# Mutating a minibinder against a bacterial DUF1801 domain-containing protein

Target, a bacterial DUF1801 domain-containing protein: MKSVEVDKYLADLDPDRKAALETIRSLIFDTIPGVVETMKYRMPTYELEDVVCAVASQKHYMSLYMDTFLVEKYRSTLGNLDIGKSCIRFKRINDLPLNIVKKILVETVKRKGRA

Starting minibinder: MKKTKEEKILEKMYEFLKGVKDEESAYKIAKEVIDELYPEDKEEYEKVLKNFNFKDYTVDEFIEELEKSKYSKELKKFLLNLFEIYLWVSIKNQ

A model of the two together, with the target as the first chain:
């Protein structure tokens, strides 16, 4: 279920940033049935039992925080993005390879949800 | 065989990723990198850290503080990465 607090966060963003984060939000909900959306440390945060990812709009870029080891696994396929050890930084949604982001989401959930 | 600065930084980042659970661990790793690899920046860094409260800084505010510093581009990037790792660890541990 979408969080009212995240709705307010997105509503305060410039239109291009709102659209970008809404695209990522939709990808997360489409990829992870039952995901819980909340706000932690001023960032939209997505959980299925444990935290799966978080996203934020910064002044000069957007940050997508995902499982550190999976980001490293896919580093070569994430292109020329500015990738720190904890996050993927991107300036435009079209620079973010959403097919790879989806793979990381799926693999993150598989490791956490396998019983 | 001697390790490069980049290799030493990577080792410290890897230590952080393995289980750093609080601000103290993040400060310790940053201090070790500066003491070993950037001793000329030590006084400026320690002055900032004494007044640093993680909850009072957004990423943008932290970037602004880094841009005011005399740190190299490489050290600024390292510190930003460490700050964002700390945020992510904090989110996961909440």
């Amino acid at each position: 279920m979408k969080s009212v607090e995240v709705d307010k966060y997105l509503a305060d963003l410039d239109p291009d940033r709102k659209a970008a984060l809404e695209t990522i939000r939709s990808l997360i909900f489409d990829t992870i049935p039952g995901v819980v959306e909340t706000m932690k440390y001023r960032m939209p945060t997505y959980e299925l039992e444990d935290v799966v990812c978080a996203v934020a709009s910064q002044k000069h870029y957007m940050s997508l925080y995902m499982d550190t080891f999976l980001v490293e696994k896919y580093r070569s396929t994430l292109g020329n993005l500015d990738i720190g050890k904890s996050c993927i930084r991107f300036k435009r949604i079209n620079d973010l390879p959403l097919n790879i982001v989806k793979k990381i989401l799926v693999e993150t959930v598989k490791r956490k949800g396998r019983a | 065989m001697k390790k490069t600065k980049e290799e030493k930084i990577l080792e410290k980042m890897y230590e952080f990723l393995k289980g750093v659970k609080d601000e103290e661990s993040a400060y310790k790793i940053a201090k070790e990198v500066i003491d070993e690899l950037y001793p000329e920046d030590k006084e400026e860094y320690e002055k900032v850290l004494k007044n640093f409260n993680f909850k009072d800084y957004t990423v943008d505010e932290f970037i602004e503080e880094l841009e005011k510093s005399k740190y190299s581009k490489e050290l600024k990037k390292f510190l930003l990465n460490l700050f964002e790792i700390y945020l992510w660890v904090s989110i996961k541990n909440q």

All structures and binding effects described here were computed rather than measured, so even the plausible ones remain predictions.

## E64D, I85T

The starting design served as the first template. Binder E64, on helix 4, had no steady target contact, while I85, on helix 5, lay against target K85.

With E64D and I85T, the variant was a better predicted binder and became the template. D64 formed a salt bridge with target K59, and binder E67 now engaged target K59 and H60. T85 only grazed target K85 and S86. The gain may have come from surrounding the positively charged K59 with acids, though neither mutation was tested alone.

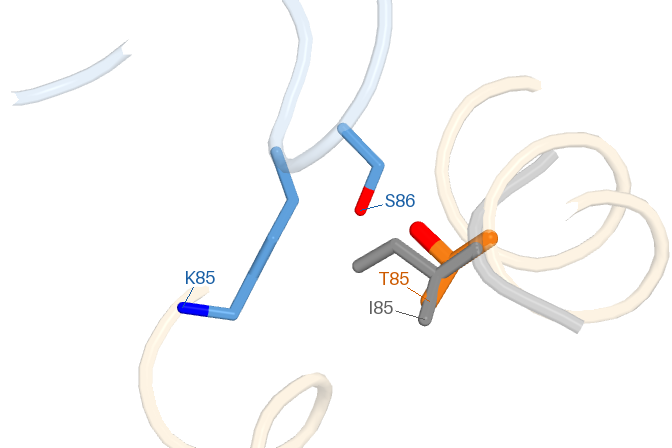
I85T beside target K85 and S86, with the old side chain gray, the new one orange and target residues blue. Throughout, dashed lines are the polar contacts of just the one model drawn; the text goes by what most predictions agree on, which may be fewer bonds.

## D60E, E84A, Y86I, I91M

Binder D60 touched target Q58 and K59, hydrogen-bonding to the K59 backbone. E84 hydrogen-bonded to target Y61, S63 and Y65 and paired with R89. I91 rested on target K40, Y41, M43 and V51, while Y86 had no steady partner.

Together, the mutations gave a far poorer predicted binder, with no reliable docked structure. Alanine cannot make any of the polar side-chain bonds of E84, a plausible cause, although the other mutations may have contributed.

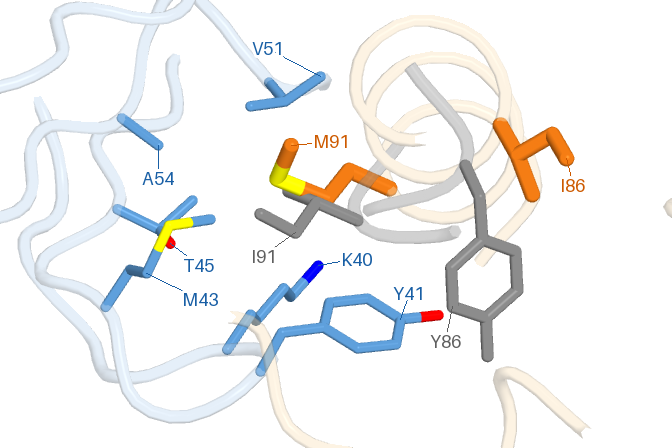
I91M and Y86I, shown with target K40, Y41, M43 and V51.

## L80S, I91Y

Both mutations replaced aliphatic residues on binder helix 5: L80, which leaned on target Y61, and I91, which covered the patch around target M43 and V51.

This variant was also a far poorer predicted binder, and its placement on the target was uncertain. Serine offers little surface to an aromatic ring, and tyrosine differs from isoleucine in shape and polarity, so either could have disturbed the packing.

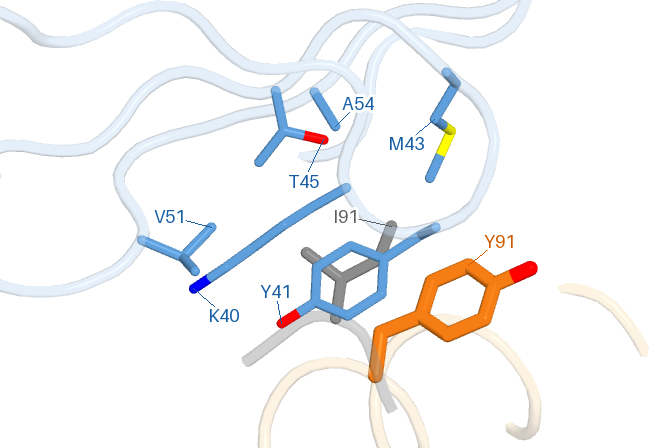
I91Y with target K40, Y41, M43 and V51.

## K55W, D64N, N81S, E84V

Binder K55 sat in a loop without a steady contact. D64 paired with target K59, N81 hydrogen-bonded to target R89, and E84 linked R89 with the nearby target hydroxyls.

The result was a much poorer predicted binder that could not be docked convincingly. D64N and E84V each removed a negative charge facing a basic target residue, which probably cost attraction on both helices.

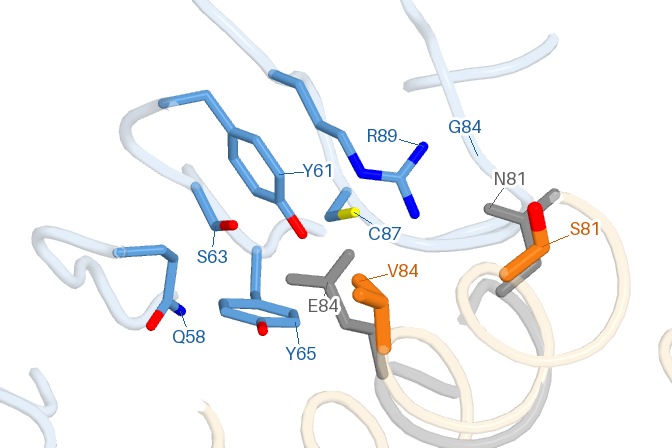
E84V and N81S laid onto the template's pose, near target Y61, S63, Y65 and R89.

## Y14N, K18E, N81E, S90M

On binder helix 1, Y14 had no steady contact and K18 brushed target K85. On helix 5, N81 hydrogen-bonded to target R89 and S90 touched target Y41.

These mutations made a better predicted binder, and all were carried forward. E81 formed a salt bridge with target R89, lay against G84 and hydrogen-bonded to the K85 backbone. N14 also hydrogen-bonded to target K85, and binder M13 packed against it. M90 stayed on target Y41, while E18 had no steady partner. A better charge match around K85 and R89 was a likely reason.

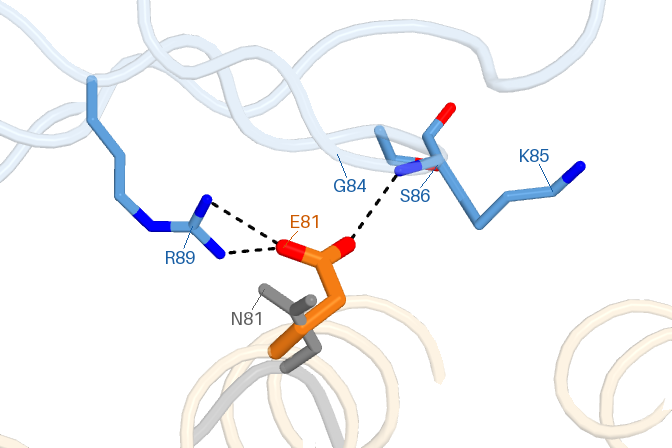
N81E among target G84, K85, S86 and R89.

## E67Y, L80V, E84W

In the new template, binder E67 paired with target K59 and hydrogen-bonded to H60. L80 lay on target Y61, and E84 still bridged target Y61, S63, Y65 and R89.

Although it still docked, the variant was a far poorer predicted binder. W84 spread over target Q58, Y61, S63 and Y65 and made some hydrogen bonds, but the salt bridge to R89 was gone. Y67 touched target H60 without pairing with K59, and V80 hardly reached Y61. Aromatic packing apparently did not make up for the lost charge pairs.

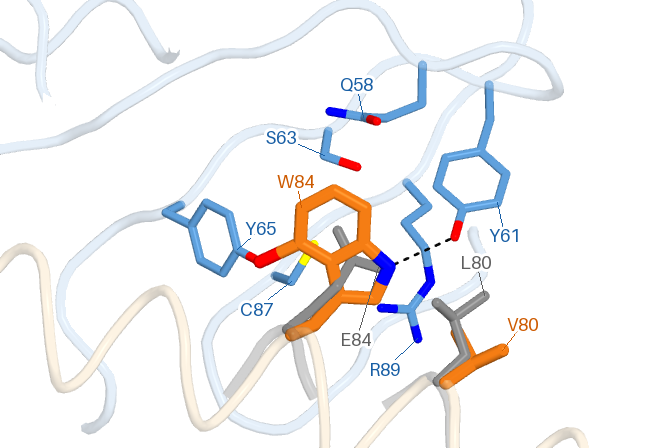
E84W and L80V with target Q58, Y61, S63, Y65 and R89.

## L17D, V59F, E84L, W88T

Binder L17 lay against target K85, V59 touched target Q58, and E84 held its polar network. W88 covered target V51, C53, A54, Y65, M66 and S86 and hydrogen-bonded to the M66 backbone.

A far poorer predicted binder resulted, with no trustworthy pose. Threonine is too small to stand in for the indole ring, and leucine cannot hydrogen-bond through its side chain, so both central contacts of helix 5 were probably compromised.

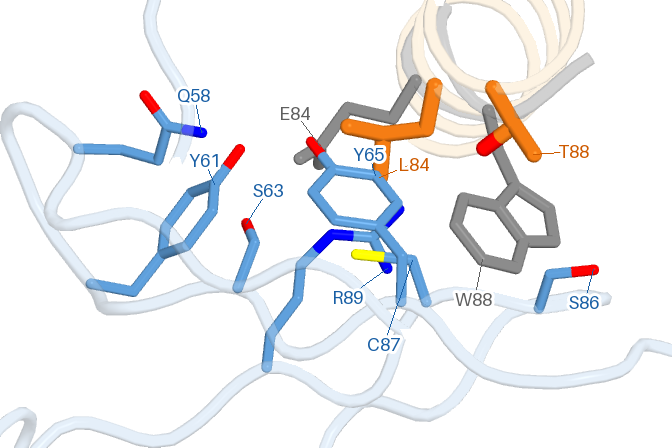
W88T and E84L laid onto the template's pose, with target Y61, Y65, S86 and R89.

## L17R, D60E, L80Q

Binder L17 and L80 supplied nonpolar contacts to target K85 and Y61, respectively. D60 sat against target Q58 and K59 and bonded to the K59 backbone.

This combination was a poorer predicted binder than the template. R17 left target K85 and only skimmed T68 and E72, while Q80 hydrogen-bonded to target Y61. E60 still touched target K59 but lost the backbone bond, and binder I63 and E67 lost their contacts with that loop. Since D60E preserved charge, side-chain length may have mattered there.

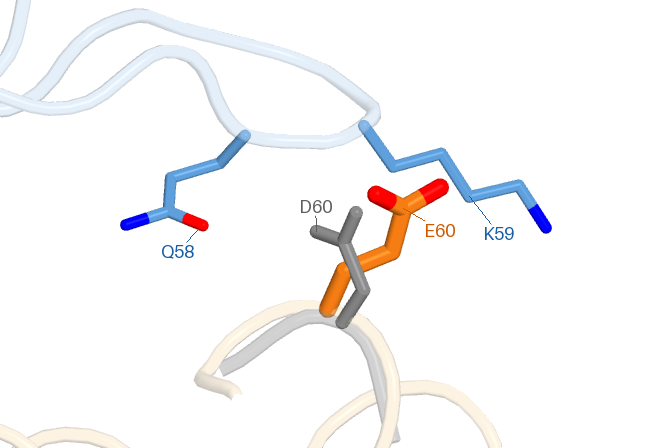
D60E beside target Q58 and K59.

## D60G, E81M

Two binder acids were replaced: D60, which held the target K59 backbone, and E81, which engaged target G84, K85 and R89.

Without them, the design was a far poorer predicted binder. G60 made only slight contact with target Q58, and M81 with target G84 and R89. Binder M13 and N14 also let go of target K85, and binder K77 lost its salt bridge to target D82. Neither new residue could replace a carboxylate's bonds, which likely loosened both regions.

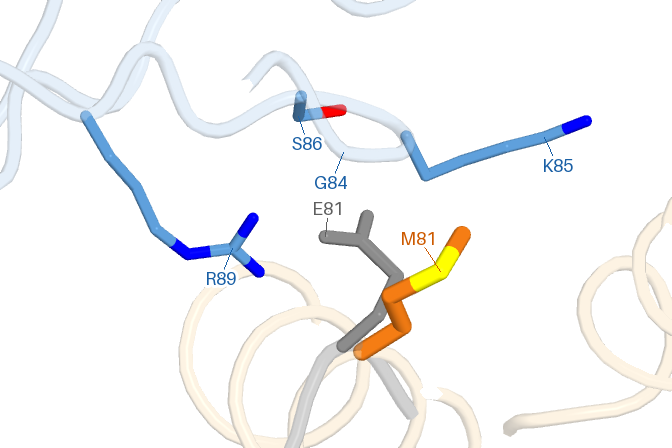
E81M with target G84, K85, S86 and R89.

## D64E, W88M, I91F

Binder D64 paired with target K59, while W88 and I91 covered adjoining, largely nonpolar surfaces that met at target V51.

The variant proved a far poorer predicted binder, lacking a credible bound structure. Charge and hydrophobic character were both preserved, which suggested that these alone were insufficient. Methionine, for instance, has neither the flat ring of tryptophan nor its hydrogen-bond donor.

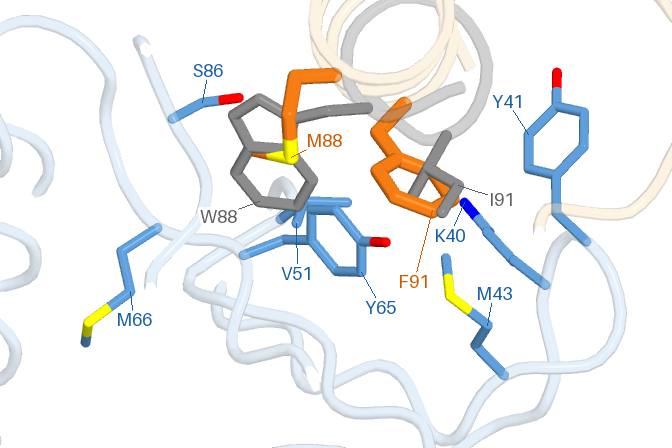
W88M and I91F with target Y41, M43, V51, Y65 and M66.

## D60Q, D64R, L80K, E84Y

Binder D60 and D64 both engaged target K59. L80 touched target Y61, and E84 bonded to Y61, S63, Y65 and R89.

Here too the outcome was a far poorer predicted binder with no dependable pose. The mutations removed acids and added positive charges opposite target K59 and R89, plausibly turning attraction into repulsion.

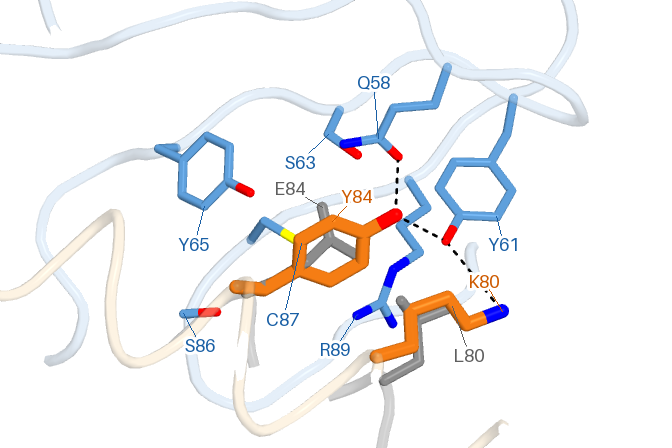
E84Y and L80K near target Y61, S63, Y65 and R89.

## N14V, E81F, E84R, K92V

Binder N14 hydrogen-bonded to target K85, E81 and E84 both paired with target R89, and K92 lay against target V51.

Changing all four produced a much poorer predicted binder whose position on the target was unresolved. Target R89 was deprived of its acidic partners and offered another arginine instead, the most obvious likely cause.

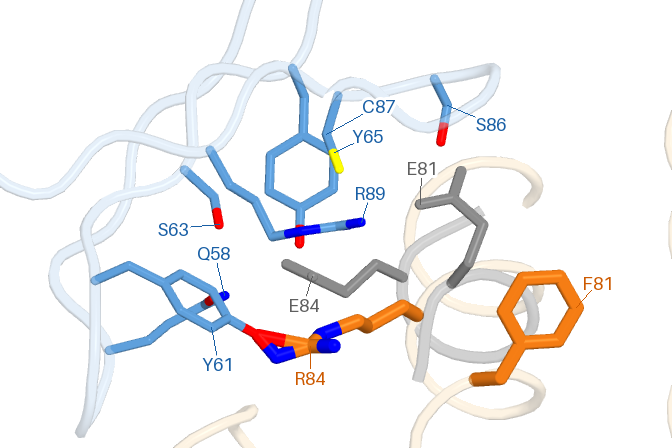
E84R and E81F with target Y61, Y65, S86 and R89.

## L87M, W88Y, I91Q

These mutations clustered toward the end of binder helix 5. L87 touched target M43, W88 lay over the surface around target C53, Y65 and M66, and I91 sat beside target Y41, M43 and V51.

The design was a far poorer predicted binder, again without a reliable complex. Tyrosine is aromatic but places its donor differently from tryptophan, and glutamine would bring an amide onto a greasy patch. Their separate effects could not be determined.

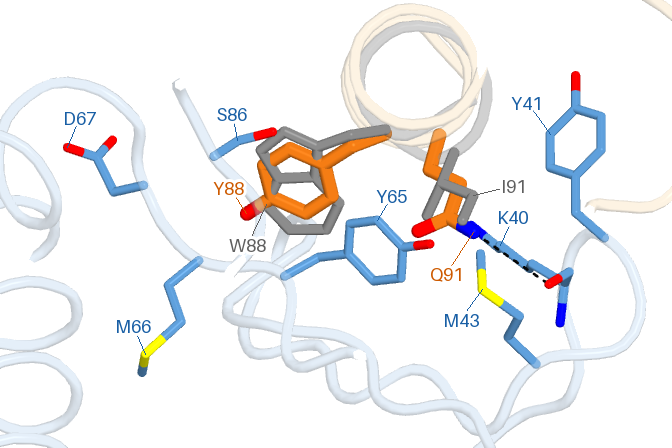
W88Y and I91Q with target Y41, M43, Y65 and M66.

## L17Q, I91W

Binder L17 rested on target K85, and I91 on target K40, Y41, M43 and V51.

The pair yielded a poorer predicted binder. W91 kept the isoleucine's partners, reached target A54 and Y65, and hydrogen-bonded to T45, so the site could accommodate a large ring. However, Q17 touched target T68 instead of K85, and binder M13, I63 and K77 lost contacts. Local gains may have been outweighed by a poorer fit elsewhere.

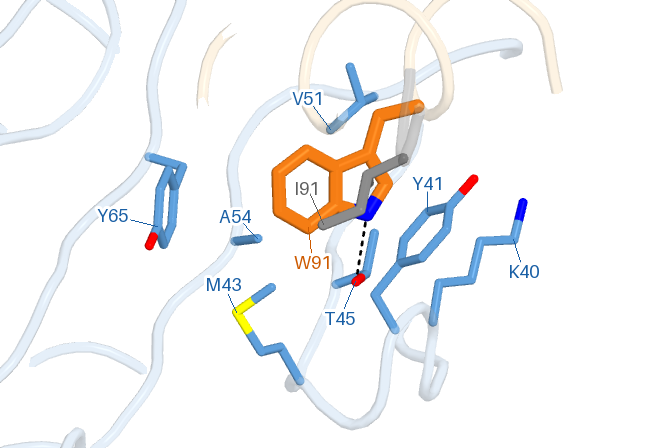
I91W among target Y41, M43, T45, V51, A54 and Y65.

## L10E, V33A, E81D, Q94N

Binder L10, on helix 1, and V33, on helix 2, had no steady target contacts. E81 engaged target G84, K85 and R89, and the terminal Q94 touched target K40.

This variant was a better predicted binder and replaced the template. E10 formed a salt bridge with target K85, despite lying near the like-charged E72. D81 kept the R89 salt bridge while giving up the other contacts of E81. A33 remained away from the target, and N94 only brushed K40 and Y41. The new charge pair at K85 was a plausible source of the gain.

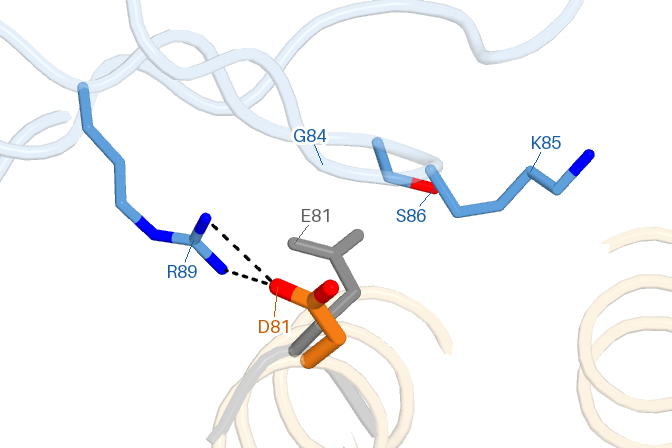
E81D with target G84, K85, S86 and R89.

## L17M, F83Y

Binder L17 now touched both target T68 and K85, whereas F83 had no steady contact.

The variant was an about equally good predicted binder, and the template was kept. M17 retained the leucine's partners, and Y83 did not engage the target. Binder E84 and T85 gained backbone hydrogen bonds to target S86 without evident benefit. Methionine seemed an adequate nonpolar substitute at position 17.

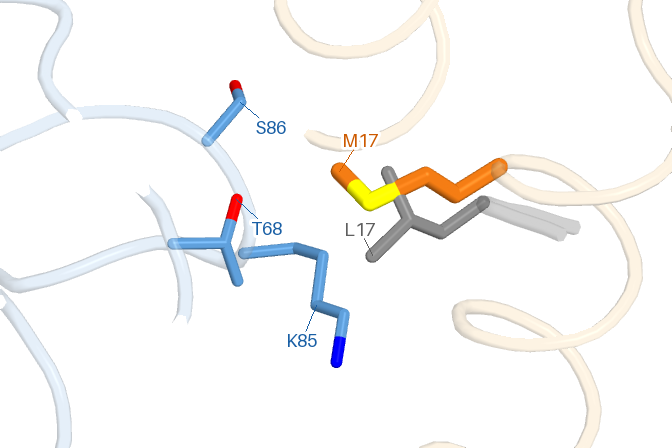
L17M beside target T68, K85 and S86.

## E61D, F62L, Y71L

Binder E61 and F62 lay on helix 4, and Y71 in the following loop. None had a steady target contact.

The mutations gave a better predicted binder and were retained. The new residues made no steady target contacts either, so the interface did not explain the gain. A change in the binder's own packing was one possibility.

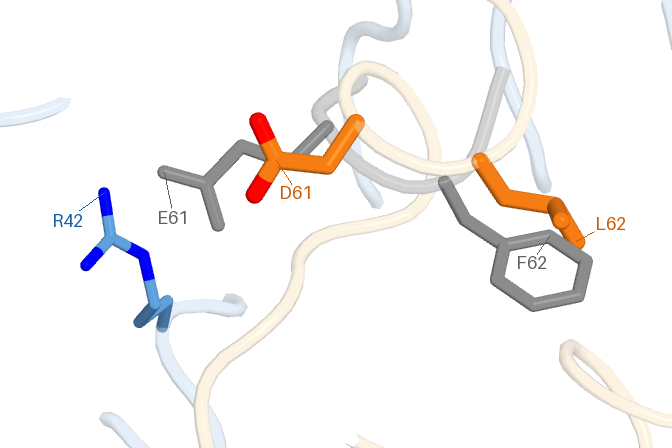
E61D and F62L, shown with target R42.

## What the predictions favor

That variant was the best overall, a far better predicted binder than the starting design, with a confidently modelled interface. It carried L10E, Y14N, K18E, V33A, E61D, F62L, E64D, Y71L, N81D, I85T, S90M and Q94N.

Final minibinder: MKKTKEEKIEEKMNEFLEGVKDEESAYKIAKEAIDELYPEDKEEYEKVLKNFNFKDYTVDDLIDELEKSKLSKELKKFLLDLFETYLWVMIKNN

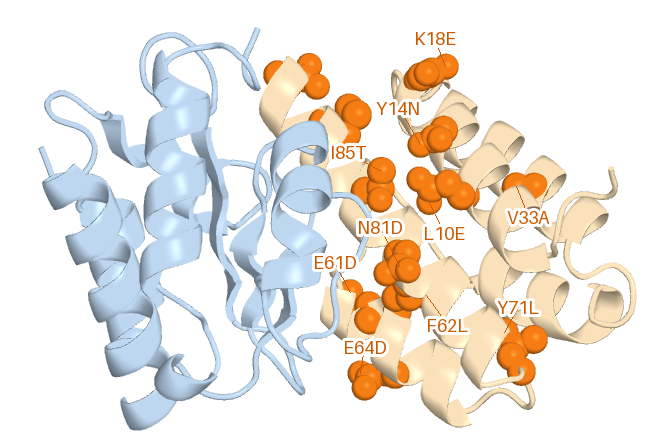
The final complex, with the target pale blue, the binder pale orange and side chains that differ from the start as orange spheres.

Because mutations always came in groups, the preferences at single positions are inferences. The predictions favored a core on binder helix 5: glutamate at 84 for target Y61, S63, Y65 and R89, tryptophan at 88 for the surface around target V51, Y65 and M66, and isoleucine at 91 against target Y41 and M43. Every variant that changed one of these was a poorer predicted binder, as was every variant that replaced L80 beside target Y61.

Around that core, the predictions favored acids facing the target's basic residues: binder D60, D64 and E67 at K59, aspartate or glutamate at 81 for R89, and E10 at K85. Target K85 also suited a hydrogen-bonding N14 and a nonpolar leucine or methionine at binder position 17.

The changes to avoid, on this computed evidence, were neutralizing or reversing those acids, lengthening D60, making binder positions 17 or 80 polar, and trading the fit of W88 or I91 for other side chains, even ones that touch more of the target.